Fitting a nanobody to a cupin barrel

The surface this nanobody covers is a patchwork of strands, loops and short helical stretches, where aromatic rings and prolines lie among polar and charged side chains. It belongs to a cupin 2 conserved barrel domain-containing protein from Maritalea. Every complex here is modeled, and every binding outcome is predicted rather than measured.

The target sequence: MRVKFDDLLEKLPGPATRKWPNGVWFAPAFNSDTLSVQLYTPKTGTYPTPPGVNIIYLAIRGRADVSISGVRHDMQIGDVVPVEADVPHEFVSFTSDFAVYVVFWRSLAQIKKREKAKAEAKRKAEENA

The starting nanobody: QVQLQESGGGLVQPGGSLRLSCAASGRTVRLDQVSWFRQAPGKEREFVAVAERFLDVAFYADSVQGRFTVSRDDAKNTVYLQMNSLKPEDTAVYYCAIIYVDSSGNVLDYWGQGTQVTVSA

Backbone model:
């Protein structure tokens, strides 16, 4: 299976809202239980990610500056930028053609923690029903 | 060959609740990113909500924030739209849609047929 960049790009930007008038959605290229690969083309800064998810950015077009824990890094085509879960980061500037594949992933410990939290939430919901 | 099915629409009084479902029929299709849209008569189709499976997040249009909740049952491969505190302006045909990557790597859009939600006294 081969997912083409241009096919993903045609799906972006995703639906616009008043808060996100230019759309901020990622285009899914590949998903599994442990990782997700998505095409991301930022329009108005950094789209927030939930806690407990590790990130690898794979720059594929254009250029960006990314701030990680307050330190700016230059990101060029072919660069790999890992960001551990819950580490603050943002794309502080980028060219209009900037595109990046984003690998979201969870460690075994993070998967176990997430599964435990889901099971507890389900039990609590059944008690309150 | 792949179809999305919305269900759970109906007639409800203002302040009432409904839960819509979105499931794939035919081939099993993973619902990694499911969007909800609605279209009222004489109006353009508008975004309502989107659910992202891997990240466990959902995003909502301002008009429904705090009243609508998206949830997911991964075992059933189904996404739900819980609509609470319904208002007459919520009256519309509601659609679910996905981005799907087929076995050849093509990136496709699939849309459901829609389910009617009517909120009236």

Numbering runs sequentially along each chain, without an antibody scheme. The binder's variable loops are CDR1, CDR2 and CDR3. Each mutant is made from, and compared with, the best design so far, called the baseline.

How would D to L at position 109 change the binder's engagement with the target? It strengthens predicted engagement, and this mutant becomes the baseline. The CDR3 aspartate forms a salt bridge with target K11. Leucine gives that up but still rests against K11 and also reaches target P13. A proline ring and a lysine's hydrocarbon stem plausibly suit a nonpolar neighbor.

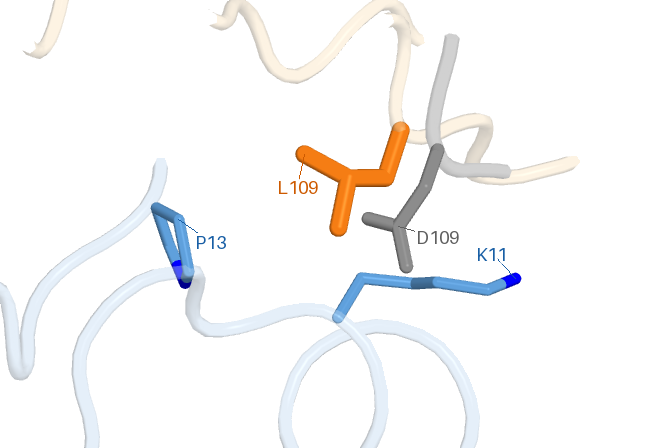
D to L at position 109, with the old side chain gray, the new one orange, and target K11 and P13 blue. In every panel, a dashed line is a polar contact in that particular model; only those that persist from model to model count as bonds in the text.

Does L to F at position 55 make the association less stable? Yes, the modeled association is far less stable. This CDR2 leucine nestles among target Y47, P50, V53 and F104, while phenylalanine keeps only P50 and F104. Both are hydrophobic, so the problem is probably the fit of a larger, flatter group.

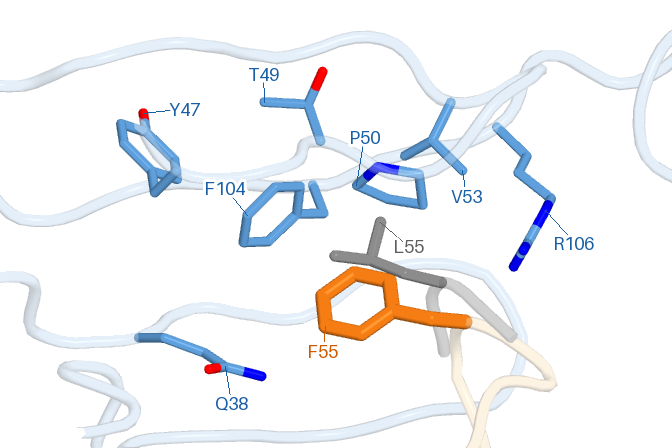
L to F at position 55, near target Y47, P50, V53 and F104.

True or false: the mutant with D to Y at position 32 binds less tightly than the baseline. False; predicted binding is roughly equal, and aspartate stays. In CDR1, tyrosine loses the hydrogen bond to target N31 but still leans on that residue, which may be enough to compensate.

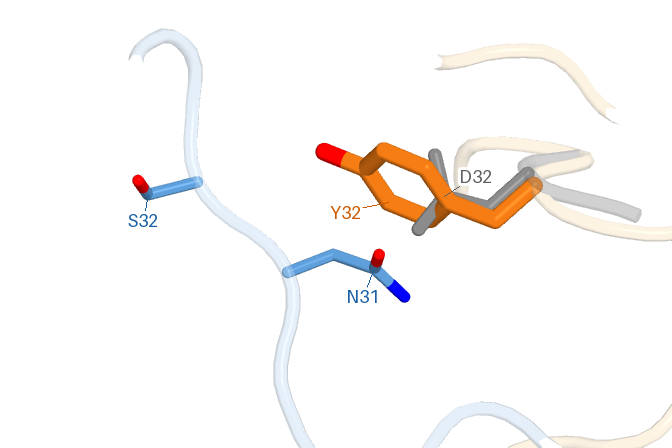
D to Y at position 32, beside target N31 and S32.

What do I to K at position 99 and N to S at position 106 do to affinity? They reduce predicted affinity sharply. In CDR3, I99 lies against target P13 and A27, while N106 has no consistent partner. A charge in that nonpolar spot could be costly, but the mutant cannot be placed reliably on the target, and neither replacement is tested alone.

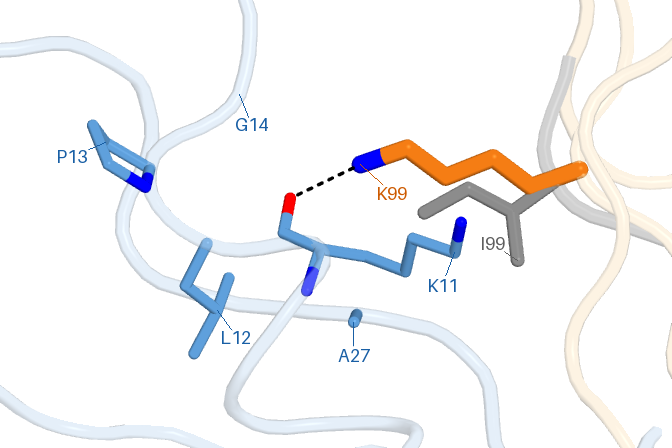
I to K at position 99, with target K11, L12, P13 and A27.

Suppose we claim that combining F to Y at position 54, S to T at position 104 and G to W at position 105 leaves binding about equal. Is that true? No, predicted binding is much worse. F54, in CDR2, sits against target T34, L35, S36 and F104, while the two CDR3 residues graze the target's N terminus. Added bulk might crowd either site, though there is no dependable mutant structure to check.

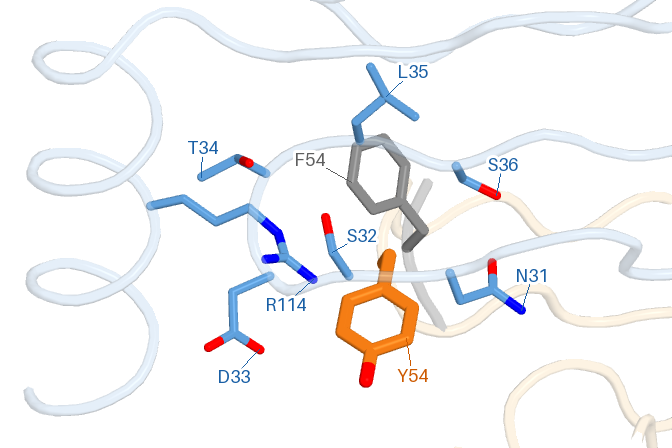
F to Y at position 54, with target T34, L35 and S36.

How would D to G at position 56 and I to G at position 99 change engagement? They greatly weaken it in the prediction, leaving the binder's placement uncertain. D56 in CDR2 only brushes target R114 in this baseline, whereas I99 covers target P13 and A27. Glycine removes side chains and loosens loops, and either effect could hurt.

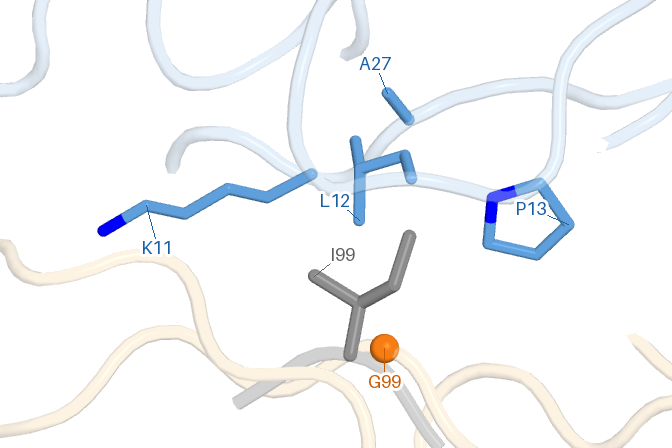
I to G at position 99, near target P13 and A27.

Do R to Y at position 30 and V to W at position 101 make the association less stable? Yes, its computed stability falls steeply. R30 in CDR1 forms a salt bridge with target D33, and V101 in CDR3 touches target V3. Tyrosine lacks the charge and tryptophan may be too large, but no convincing arrangement emerges to separate those explanations.

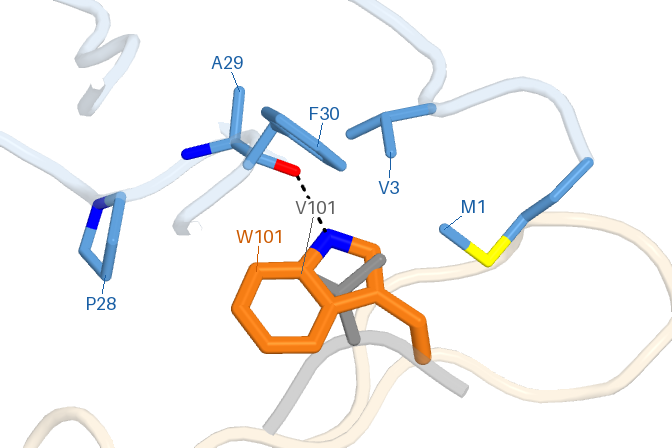
V to W at position 101, with target V3, P28 and A29.

True or false: E to H at position 52 with D to Q at position 56 loosens binding. True, it is predicted to be far looser. E52 lies against target F26 and hydrogen-bonds to target Q38, a geometry histidine may not reproduce. CDR2 also loses the acid near target R114. The mutant's own contacts are unresolved, so the cause stays open.

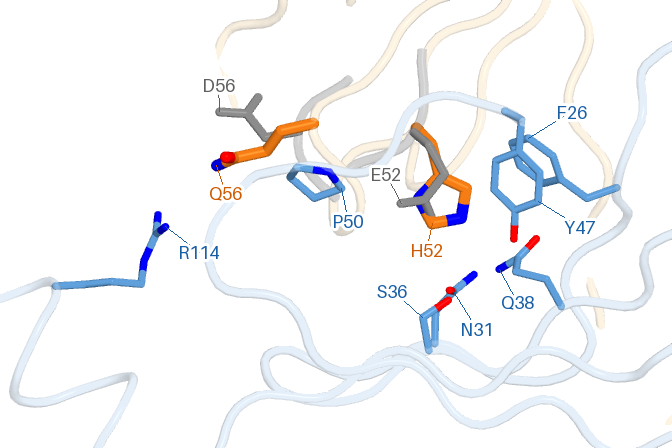
E to H at position 52 and D to Q at position 56, with target F26, Q38 and R114.

A basic question: what does I to Y at position 99 do to affinity by itself? It greatly reduces expected affinity. Isoleucine's contacts with target P13 and A27 give way to a complex too uncertain to read. Perhaps this nonpolar patch has trouble accommodating a ring tipped with a hydroxyl.

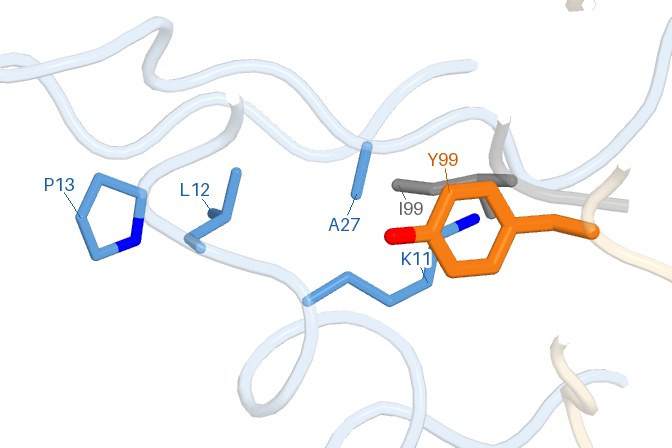
I to Y at position 99, beside target K11, L12, P13 and A27.

Is it true that the mutant with F to L at position 54 binds about as well as the baseline? No, it is predicted to bind far worse. Leucine keeps target L35 and S36 but trades T34 and F104 for S32 and D33. The backbone hydrogen bond to target R106 passes to binder L55, and CDR1 loses its hydrogen bonds to target N31 and F26. Hydrophobicity alone seems insufficient here.

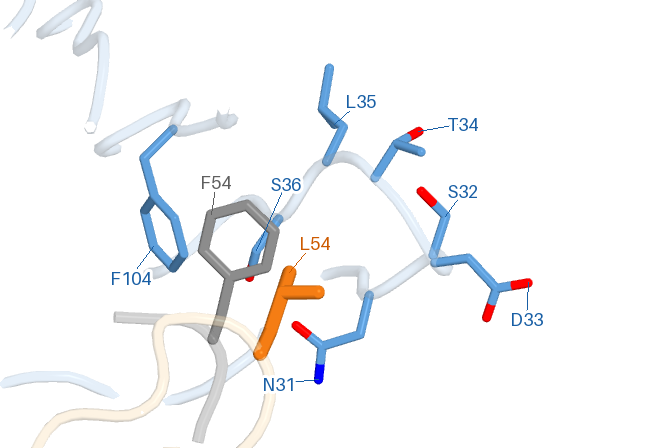
F to L at position 54, among target S32, D33, L35, S36 and F104.

How would R to S at position 30, I to F at position 99 and L to E at position 108 change engagement? They strengthen modeled engagement, and all three enter the baseline. F99 keeps target A27 and exchanges P13 for L8, K11, L12 and P28. S30 gives up the salt bridge with target D33, and E108 in CDR3 skims target K11, where leucine had no regular contact. The broader packing of a ring without tyrosine's hydroxyl is an appealing explanation, but the gain belongs to the set.

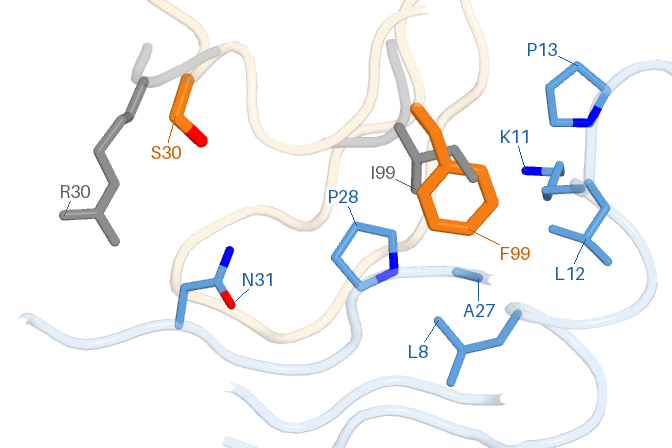
I to F at position 99 and R to S at position 30, with target L8, K11, L12, A27, P28 and N31.

Do V to I at position 57 and Y to F at position 100 make the association less stable? No, it is predicted to become more stable, and both are carried forward. In CDR2, isoleucine meets target P50 just as valine does, and neither ring at CDR3 position 100 has a lasting target contact. Framework residues F37 and F47 pick up target P15 and W20, respectively, while some other contacts lapse. The local contacts do not explain the gain.

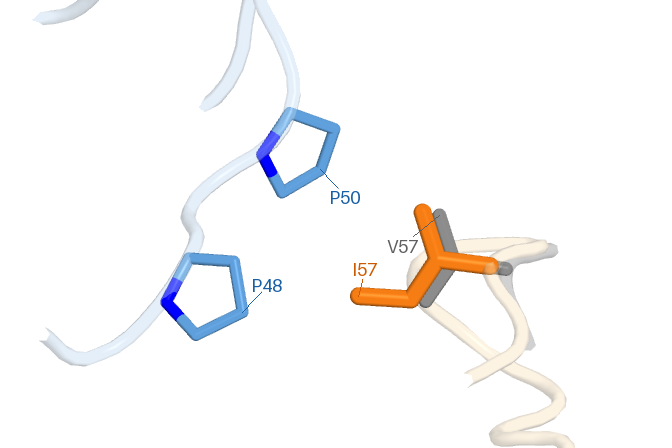
V to I at position 57, beside target P48 and P50.

What happens to affinity with A to L at position 51, F to E at position 54 and G to L at position 105? Computed affinity drops a long way, and no trustworthy complex results. Glutamate puts a charge where the ring meets target L35 and F104. The leucines add bulk where A51 in CDR2 just reaches target F26 and G105 approaches the target's N terminus. Any of these could contribute.

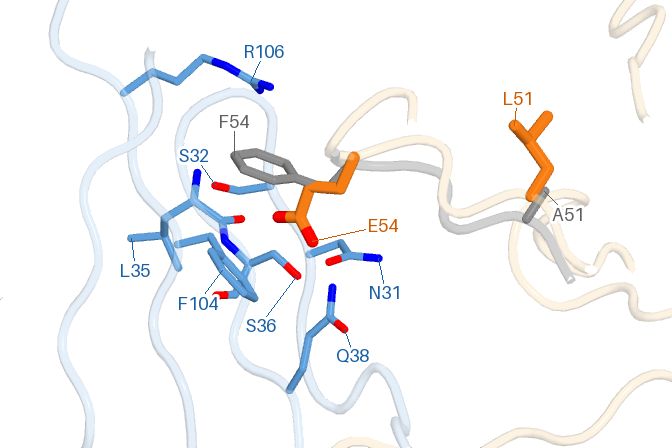
F to E at position 54 and A to L at position 51, overlaid on the baseline's pose near target L35, S36, Q38 and F104.

True or false: F to Q at position 59 with G to A at position 105 gives weaker binding. True, predicted binding is much weaker. F59 in CDR2 spans target W25, F26 and P48, while glutamine retains only P48. Alanine settles against target M1, which glycine only grazes. Lost aromatic packing is a likely cause, though the pair does not isolate it.

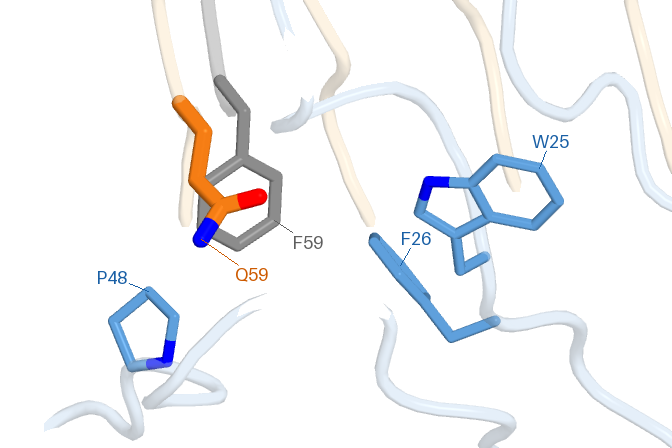
F to Q at position 59, with target W25, F26 and P48.

The claim is that F to Q at position 54 leaves binding about the same. Does it hold? No, modeled binding is far worse. Glutamine abandons the ring's site and the backbone hydrogen bond to target R106, instead touching target S32 and hydrogen-bonding to the backbone of N31. The whole binder shifts, suggesting that phenylalanine helps fix its orientation.

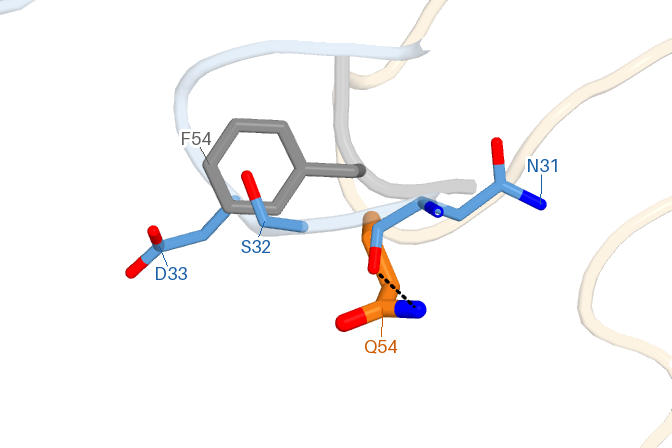
F to Q at position 54, with the old binder overlaid on the new pose near target N31, S32 and D33.

How would F to L at position 99 and V to L at position 107 change engagement? They are predicted to weaken it severely. Both original CDR3 residues press against target L8 and K11, and V107 adds contact with D7 and a backbone hydrogen bond to K11. The leucines may spoil this shared fit, but the mutant's position is too uncertain to tell.

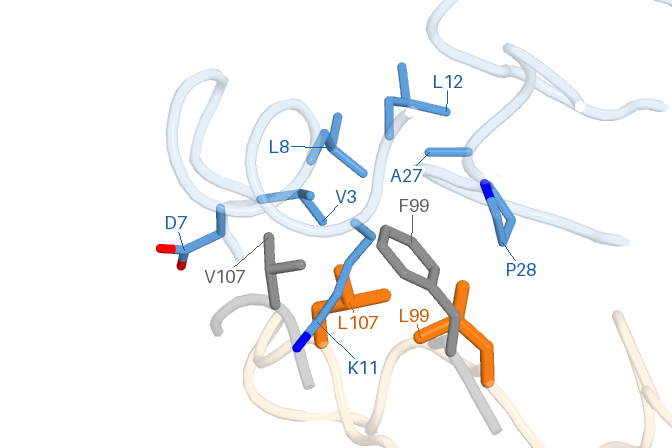
F to L at position 99 and V to L at position 107, with target D7, L8, K11 and P28.

Does D to T at position 32 make the association less stable? Yes, far less stable in the model. Threonine keeps aspartate's contact with target P28 but loses the hydrogen bond to N31, and binder Q33 and R45 lose contacts too. Tyrosine was tolerated without that bond on an earlier baseline, so reaching N31 at all, or avoiding a branch near the backbone, may matter more.

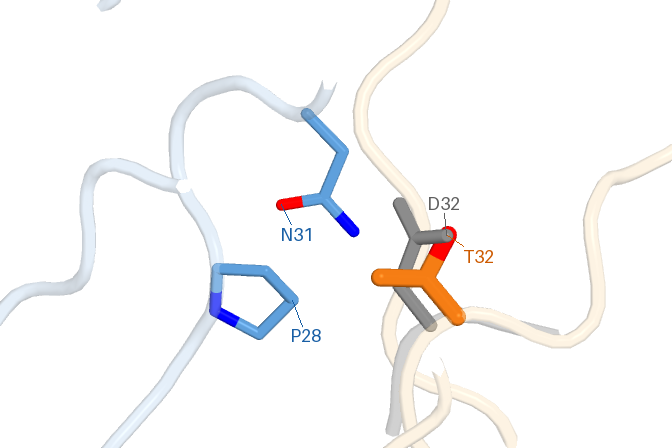
D to T at position 32, beside target P28 and N31.

The best design overall carries R to S at position 30, V to I at position 57, I to F at position 99, Y to F at position 100, L to E at position 108 and D to L at position 109. It is predicted to bind far better than the starting nanobody, with a confidently modeled interface.

Its sequence: QVQLQESGGGLVQPGGSLRLSCAASGRTVSLDQVSWFRQAPGKEREFVAVAERFLDIAFYADSVQGRFTVSRDDAKNTVYLQMNSLKPEDTAVYYCAIFFVDSSGNVELYWGQGTQVTVSA

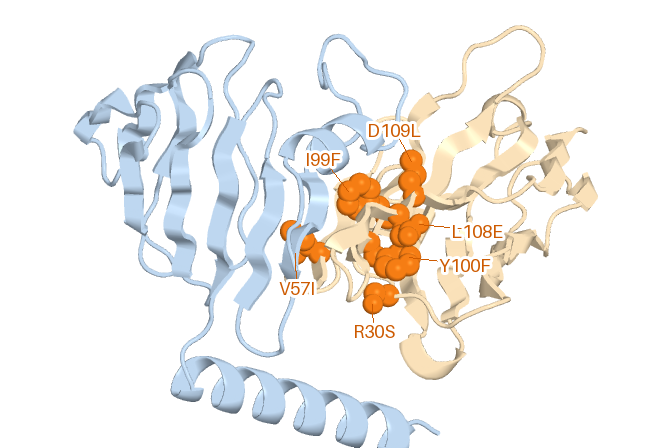
The final complex, with the target pale blue, the binder pale orange and side chains that differ from the start as orange spheres.

So what does this target want? The predictions favor closely fitted nonpolar side chains. In CDR2, that means phenylalanine at position 54 against target T34, L35, S36 and F104, leucine at 55 by target P50 and V53, and probably an aromatic ring at 59 over target W25 and F26. In CDR3, they favor leucine over aspartate at 109, beside target K11 and P13. Phenylalanine at 99, valine at 107 and isoleucine at 57 also belong to the favored interface, though their support comes from combined replacements.

Polar contacts surround this packing, with binder D32 meeting target N31, E52 meeting Q38 and D56 meeting R114, while framework residues F37, F47 and W111 extend the coverage over the target's loops. The predictions argue against leucine or glutamine at binder position 54, phenylalanine at 55, threonine at 32 and tyrosine at 99, and less directly against a charge at 54 or 99. Even a conservative replacement can be costly if it changes the shape of a side chain that already fits.